Editing a minibinder against a Paenibacillus DUF3303 protein

The starting design is an 87-residue minibinder that lies against its target through its first helix, a long loop and its second helix. The target is a DUF3303 domain-containing protein from Paenibacillus, possibly just one domain of it. All structures and binding effects here are computed by a model, not measured.

Target sequence: MERFLYTLDFYIMPSKRSQFEKNFEKIMEAHHNHDKGLGHRLTLYRTFVGGDDVLSLSIPMESLGDMDLWMHTPEIVIEYFGEEMGIRILNDYSAAMKVWKSKITKRYEFNTAI

Starting design: SVLRRIGAWLSPFRNGGEPAKIDPDLVDEEERKDLRKILRTNNRLIRKALKRYVGYTEEEAQKVLDEQFEKLPKEQQKFIKEVLAEE

A model of the two together, with the target as the first chain:
């Protein structure tokens, strides 16, 4: 079990759901091309019942150093799609959300053994 | 804000474009080393993005970063300065 969890919650504008989904998929495509094993390290959840329309991305990390990849998303997207298209993807993705919220949580363990 | 326009993926330390809290009591010695590297890298990448994709001057980009830092609680500001000053 990884020591840290990086969580991103994207609050999607109802009128821009398709815009968000298409561009988010392209961002994830660029990331998967950059790191072929990525799919085994990500979990996606979407609002099913109640609350706002949220896409929640959870990324387990063994160390804080693993954040380096996720800080370089703009460069990864631009490298994969080219500067003009990459910037458009990033802008349209950002414009389709009300807000985003992120956090890094650290595994908390009770001393129950021994 | 301008930080919202350059994307959600640039910073785990920006929550909707606002500075995120860091609890110093939960950061051990090994994690302080990693945190220092991540804080430096994050600031550099945000500055680069503001300059390259938004067209800010170095001074304008630094002002954005300074304004975000000043929004943090004073205790957290002190902690971040200490982490960045360590060898």
């Amino acid at each position: 079990m990884e020591r840290f969890l990086y969580t991103l919650d994207f609050y999607i504008m109802p009128s821009k759901r398709s815009q968000f989904e298409k561009n988010f998929e392209k961002i994830m495509e660029a990331h998967h091309n950059h790191d072929k094993g990525l799919g085994h390290r990500l979990t996606l959840y979407r609002t099913f019942v109640g609350g706002d329309d949220v896409l929640s991305l959870s990324i387990p990390m063994e160390s804080l150093g693993d954040m380096d990849l996720w800080m370089h998303t703009p460069e990864i997207v631009i490298e994969y799609f080219g500067e003009e298209m990459g910037i458009r993807i990033l802008n349209d993705y950002s414009a389709a959300m009300k807000v985003w919220k992120s956090k890094i949580t650290k595994r908390y363990e009770f001393n129950t053994a021994i | 804000s301008v930080l919202r326009r350059i994307g959600a993926w640039l910073s785990p330390f920006r929550n909707g474009g606002e500075p995120a809290k860091i609890d110093p009591d939960l950061v051990d010695e090994e994690e302080r080393k990693d945190l220092r590297k991540i804080l430096r890298t994050n600031n550099r990448l945000i500055r680069k993005a503001l300059k390259r994709y938004v067209g800010y001057t170095e001074e304008e980009a630094q002002k954005v970063l300074d304004e975000q830092f000043e929004k943090l609680p004073k205790e957290q500001q002190k902690f971040i300065k200490e982490v960045l000053a360590e060898e």

In the binder's loop, W9 sits among target F10, F24, L57 and their neighbours, while N15 and G16 hydrogen-bond to the backbone of a target strand. The binder's second helix runs from a salt bridge with target R3, across target L64 and M71, to target I78 and I87. Each mutant is made from the best design so far, called the reference, and compared with it. Residues belong to the binder unless marked as the target's.

1. L26I, in the loop, is expected to give a stronger binder. Leucine and isoleucine both hydrogen-bond through the backbone to target K106, but isoleucine also rests against that lysine. Its branching close to the backbone probably makes for a closer fit. This mutant becomes the reference.

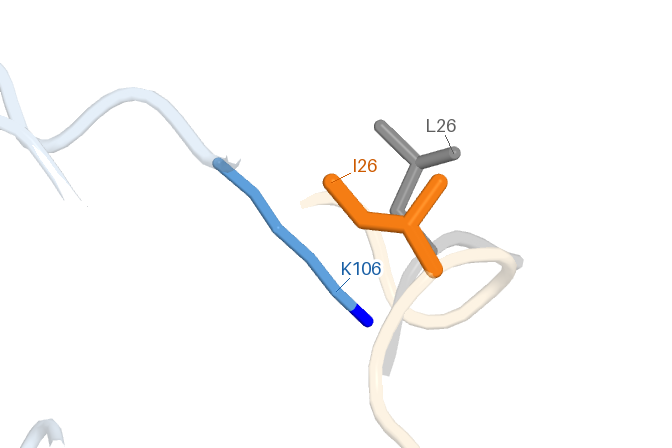
L26I beside target K106, with the old side chain in gray, the new one in orange and target residues in blue. In every panel, a dashed line is a polar contact in that particular model; the text counts only contacts that most of the models share.

2. A8L, also in the loop, ranks lower. Alanine lies against target M97 and W100 and has a backbone hydrogen bond to target Y93, whereas leucine only grazes target W100. Neighbouring W9 also loses contact with target P74 and L90, suggesting that the added bulk displaces the loop. A8 stays.

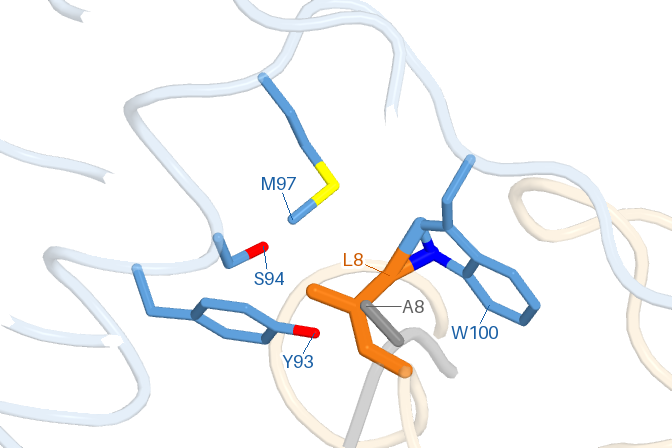
A8L with target Y93, S94, M97 and W100.

3. With A85S, in the fourth helix, the ranking is about the same. Neither residue makes lasting contact with the target, so the new hydroxyl presumably has little to act on. The edit is not carried forward.

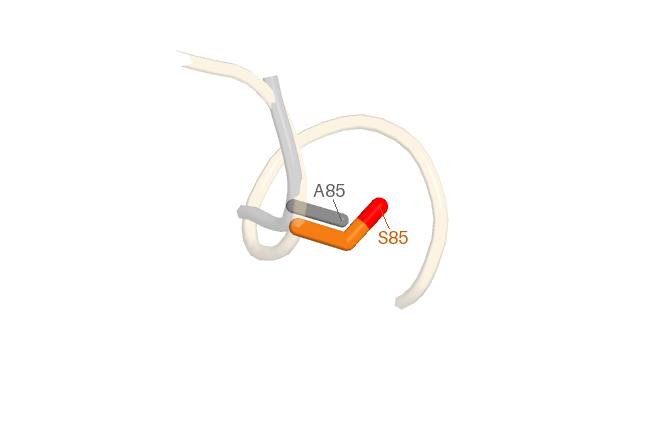
A85S, with no target residue near enough to be drawn.

4. W9V is expected to be a far weaker binder and is dropped. In the current reference, the tryptophan sits differently than at the start, touching target P74, L90 and Y93 and hydrogen-bonding to target S94 and the backbone of target L90. Valine keeps only target P74, probably because it lacks the indole's broad surface and hydrogen-bond donor.

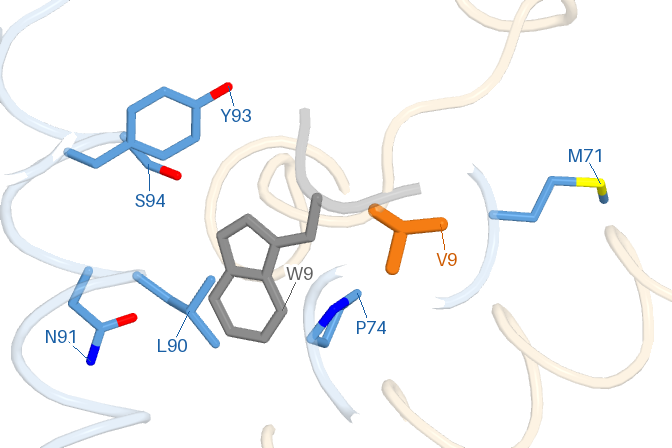
W9V among target P74, L90, Y93 and S94.

5. The loop edit L10D ranks lower. Leucine covers target M71 and P74, while aspartate ends up against target W100, and W9 loses its hydrogen bonds to target L90 and S94. A carboxylate is likely a poor match for the nonpolar patch that leucine occupies, so L10 remains.

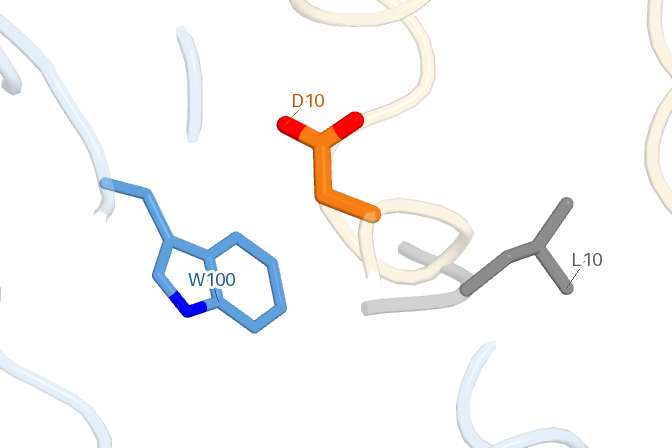
L10D near target W100, with the old binder overlaid on the new pose.

6. R14Y, further along the loop, ranks higher and becomes the reference. Arginine and tyrosine both only brush target W100, so the local contacts do not explain the gain. The effect may be indirect, since D34 gains a hydrogen bond to the backbone of target G65 and Y53 reaches target P74.

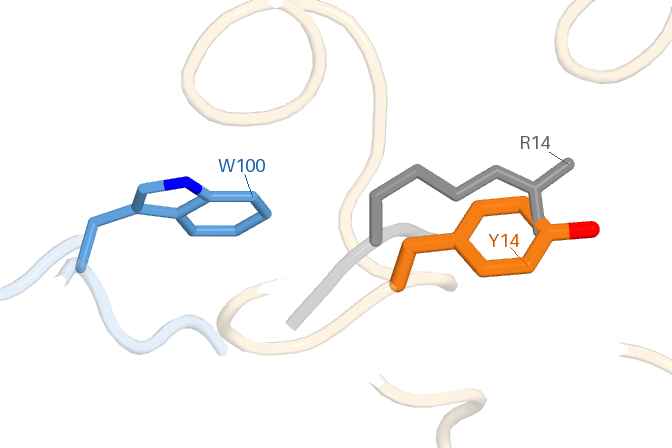
R14Y next to target W100.

7. Together, I38L and Y53L in the second helix yield what is expected to be a stronger binder. Position 38 keeps target L64 and M67 and trades target M71 for D68. Position 53 keeps target P74 and I87 and trades target I78 for L90. Leucine plausibly suits these largely nonpolar surfaces, but neither edit can be credited alone. Both enter the reference.

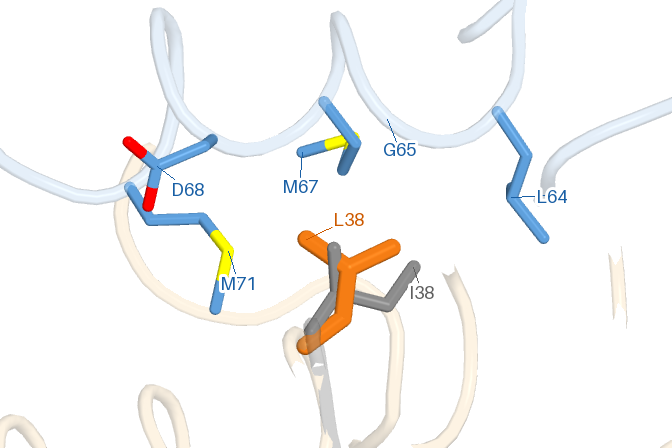
I38L with target L64, M67, D68 and M71.

8. Combining L38E and L45K in the same helix lowers the ranking. Glutamate still touches target L64 but brings its negative charge close to target D68. Lysine gives up leucine's contact with target M71, while gaining a hydrogen bond to target H72 and a salt bridge with target E75. Repulsion and lost hydrophobic surface may outweigh those gains, though the edits are not tested apart. Neither is kept.

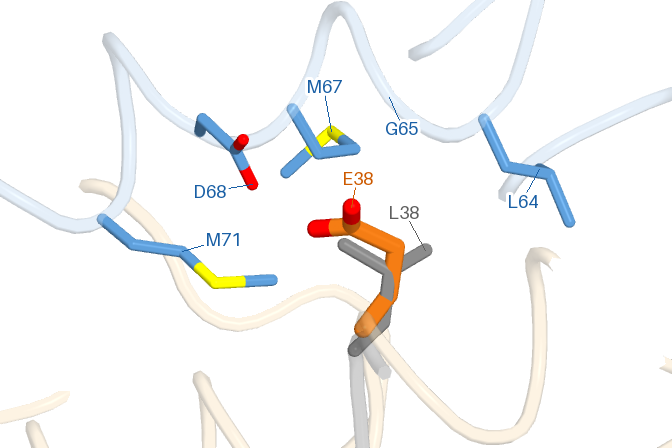
L38E with target L64, M67, D68 and M71.

9. The mutant carrying N15V and N42Q ranks far lower and is set aside. N15 lies against target K101 and hydrogen-bonds to the backbone of target S102. Valine does neither, and the adjacent backbone bond from G16 to target W100 disappears too. In the second helix, position 42 only skims target M71 before and after. Lost pairing with the strand is thus the likelier cause, although no mutant isolates it.

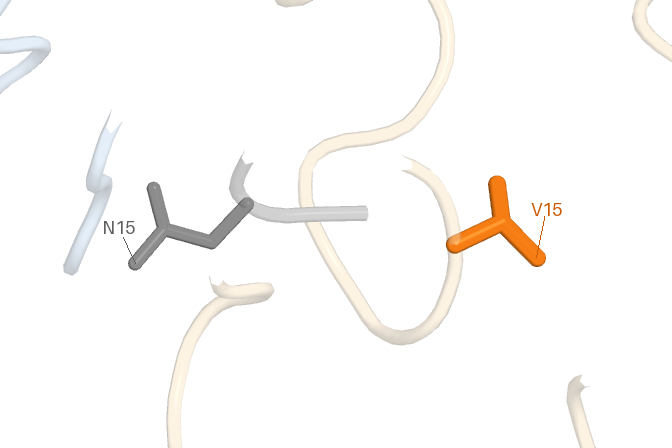
N15V, with the old binder overlaid on the new pose and no target residue close enough to be drawn.

10. A much weaker binder is expected from the loop edit P12D. Proline nestles against target M67, M71 and I104, whereas aspartate makes only glancing contact with target Y6, S102 and I104. The edit puts a charge by a hydrophobic patch and removes a ring that restrains the backbone, and either could matter. P12 stays.

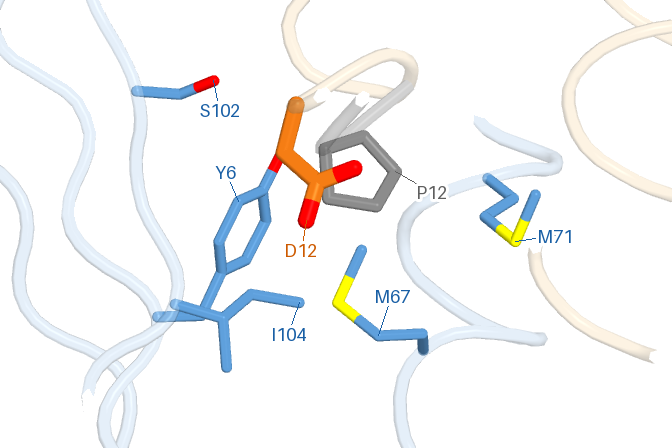
P12D among target Y6, M67, M71, S102 and I104.

11. R4H in the first helix, paired with R52W in the second, ranks lower. Histidine retains the hydrogen bonds to target K98 and W100 and adds contact with target V99. Tryptophan keeps target I78 and reaches target E75, but the salt bridge with target E83 becomes a hydrogen bond. W9 also shifts from target L8, M28 and H31 toward target L90 and Y93. The lost charge pair or that shift may be responsible, and both edits are dropped.

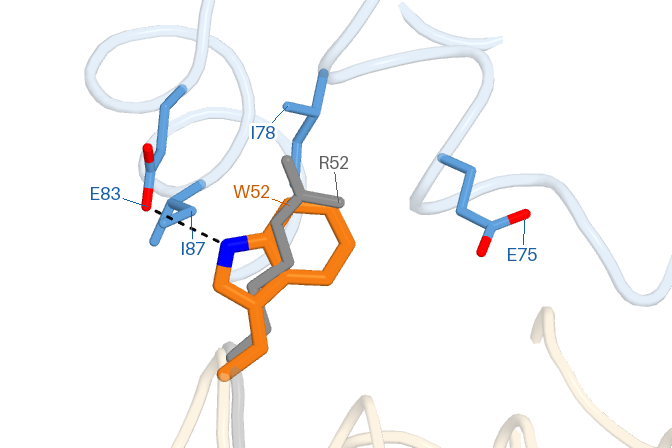
R52W with target E75, I78, E83 and I87.

12. A8G leaves the ranking essentially unchanged. Alanine's contact with target W100 gives way to faint contacts with that residue and target Y6, L8, F10 and Y93. The methyl group seems dispensable, or gains elsewhere, such as W9 meeting target Y93, offset its loss. The reference keeps alanine.

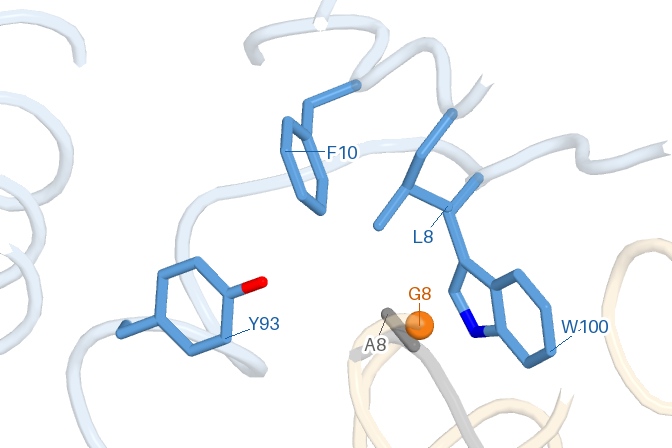
A8G with target L8, F10, Y93 and W100.

13. With R5I and L38F, the design is expected to be a far weaker binder. In the first helix, position 5 loses its backbone hydrogen bond to target S94. Phenylalanine keeps target M67 but leaves target L64 and D68 for M71, and W9 loses target M28 and H31. The ring may be too bulky here, but R5I could equally be the cause. Neither edit is retained.

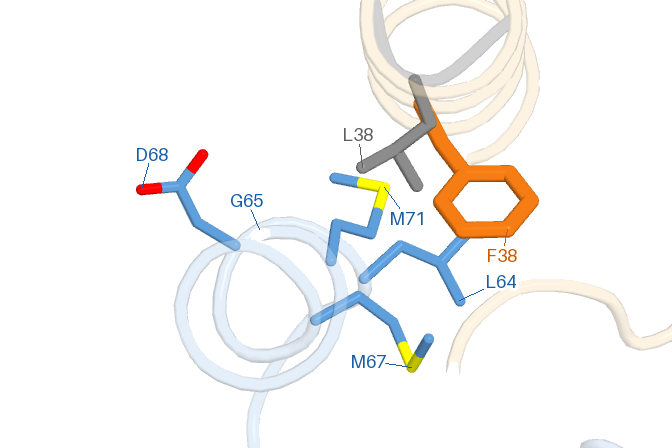
L38F with target L64, M67, D68 and M71.

14. E31W, in the second helix, ranks far lower. Glutamate forms salt bridges with target R3 and K106. Tryptophan keeps contact with target F4 and reaches target L64, but cannot pair with those charges. E30 picks up a salt bridge to target R3, apparently without making up the loss, and E31 stays.

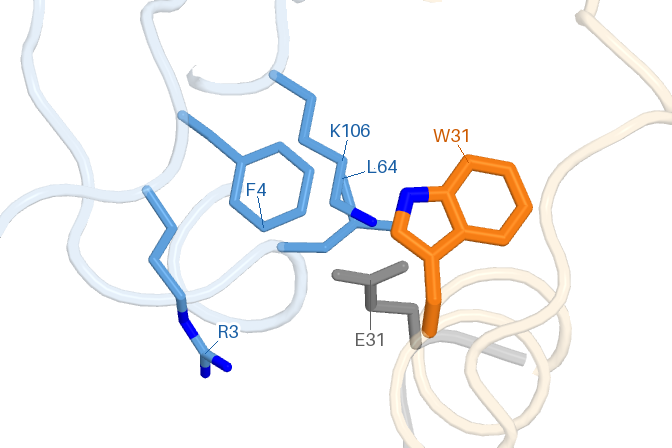
E31W with target R3, F4, L64 and K106.

15. The loop edit G7Y is expected to make a much weaker binder. Tyrosine leans on target W100, which glycine hardly reaches, but W9 loses target H31 and its backbone hydrogen bond to target T73, and P12 loses target M71. The loop may depend on glycine's small size or unusual backbone angles. G7 is kept.

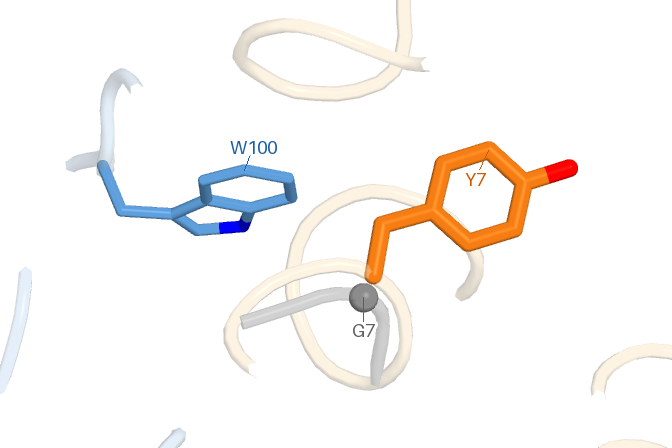
G7Y beside target W100.

16. A8L, now made on the updated reference, again ranks lower and is dropped. This time leucine adds target Y93 and M97 to alanine's contact with target W100, but W9 loses its backbone hydrogen bond to target T73. That bond also goes in the neutral A8G mutant, so the contacts alone do not explain the result. Strain from the larger side chain is one possibility.

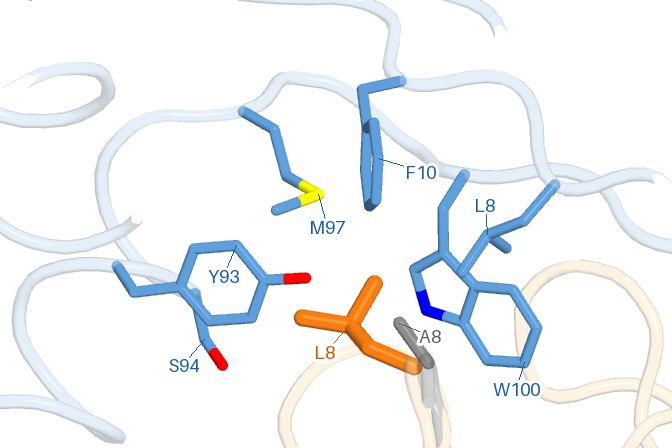
A8L with target L8, F10, Y93, S94, M97 and W100.

The best design carries L26I, R14Y, I38L and Y53L. It ranks far higher than the start, and its interface is predicted with confidence.

Final design: SVLRRIGAWLSPFYNGGEPAKIDPDIVDEEERKDLRKLLRTNNRLIRKALKRLVGYTEEEAQKVLDEQFEKLPKEQQKFIKEVLAEE

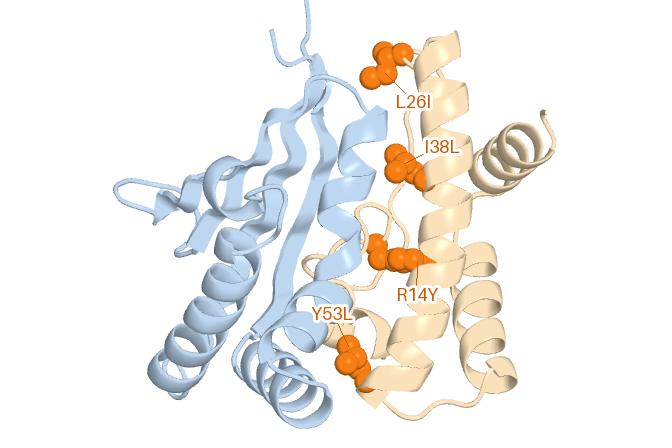
The final complex, with the target in pale blue, the binder in pale orange and side chains that differ from the start as orange spheres.

Against this target, the predictions favor a loop built around a large aromatic residue, W9, which in the final design sits among target L8, F10, F24, M28, H31 and L57. Around it they favor glycine at 7, alanine or glycine at 8, a nonpolar L10 against target P74, and P12 against target M67, M71 and I104. N15 and G16 appear to hold the loop to the target strand through hydrogen bonds. Isoleucine is preferred at 26, beside target K106, as is tyrosine at 14, for less clear reasons.

Along the second helix, the predictions favor an acidic residue at 31, facing target R3 and K106. On the evidence of paired edits, they also favor leucines at 38, 45 and 53 over the target's nonpolar surfaces, and arginine at 52 opposite target E83. They disfavor shrinking W9, adding bulk at 7 or 8, replacing E31 with a large neutral ring, and putting a negative charge at 10, 12 or probably 38.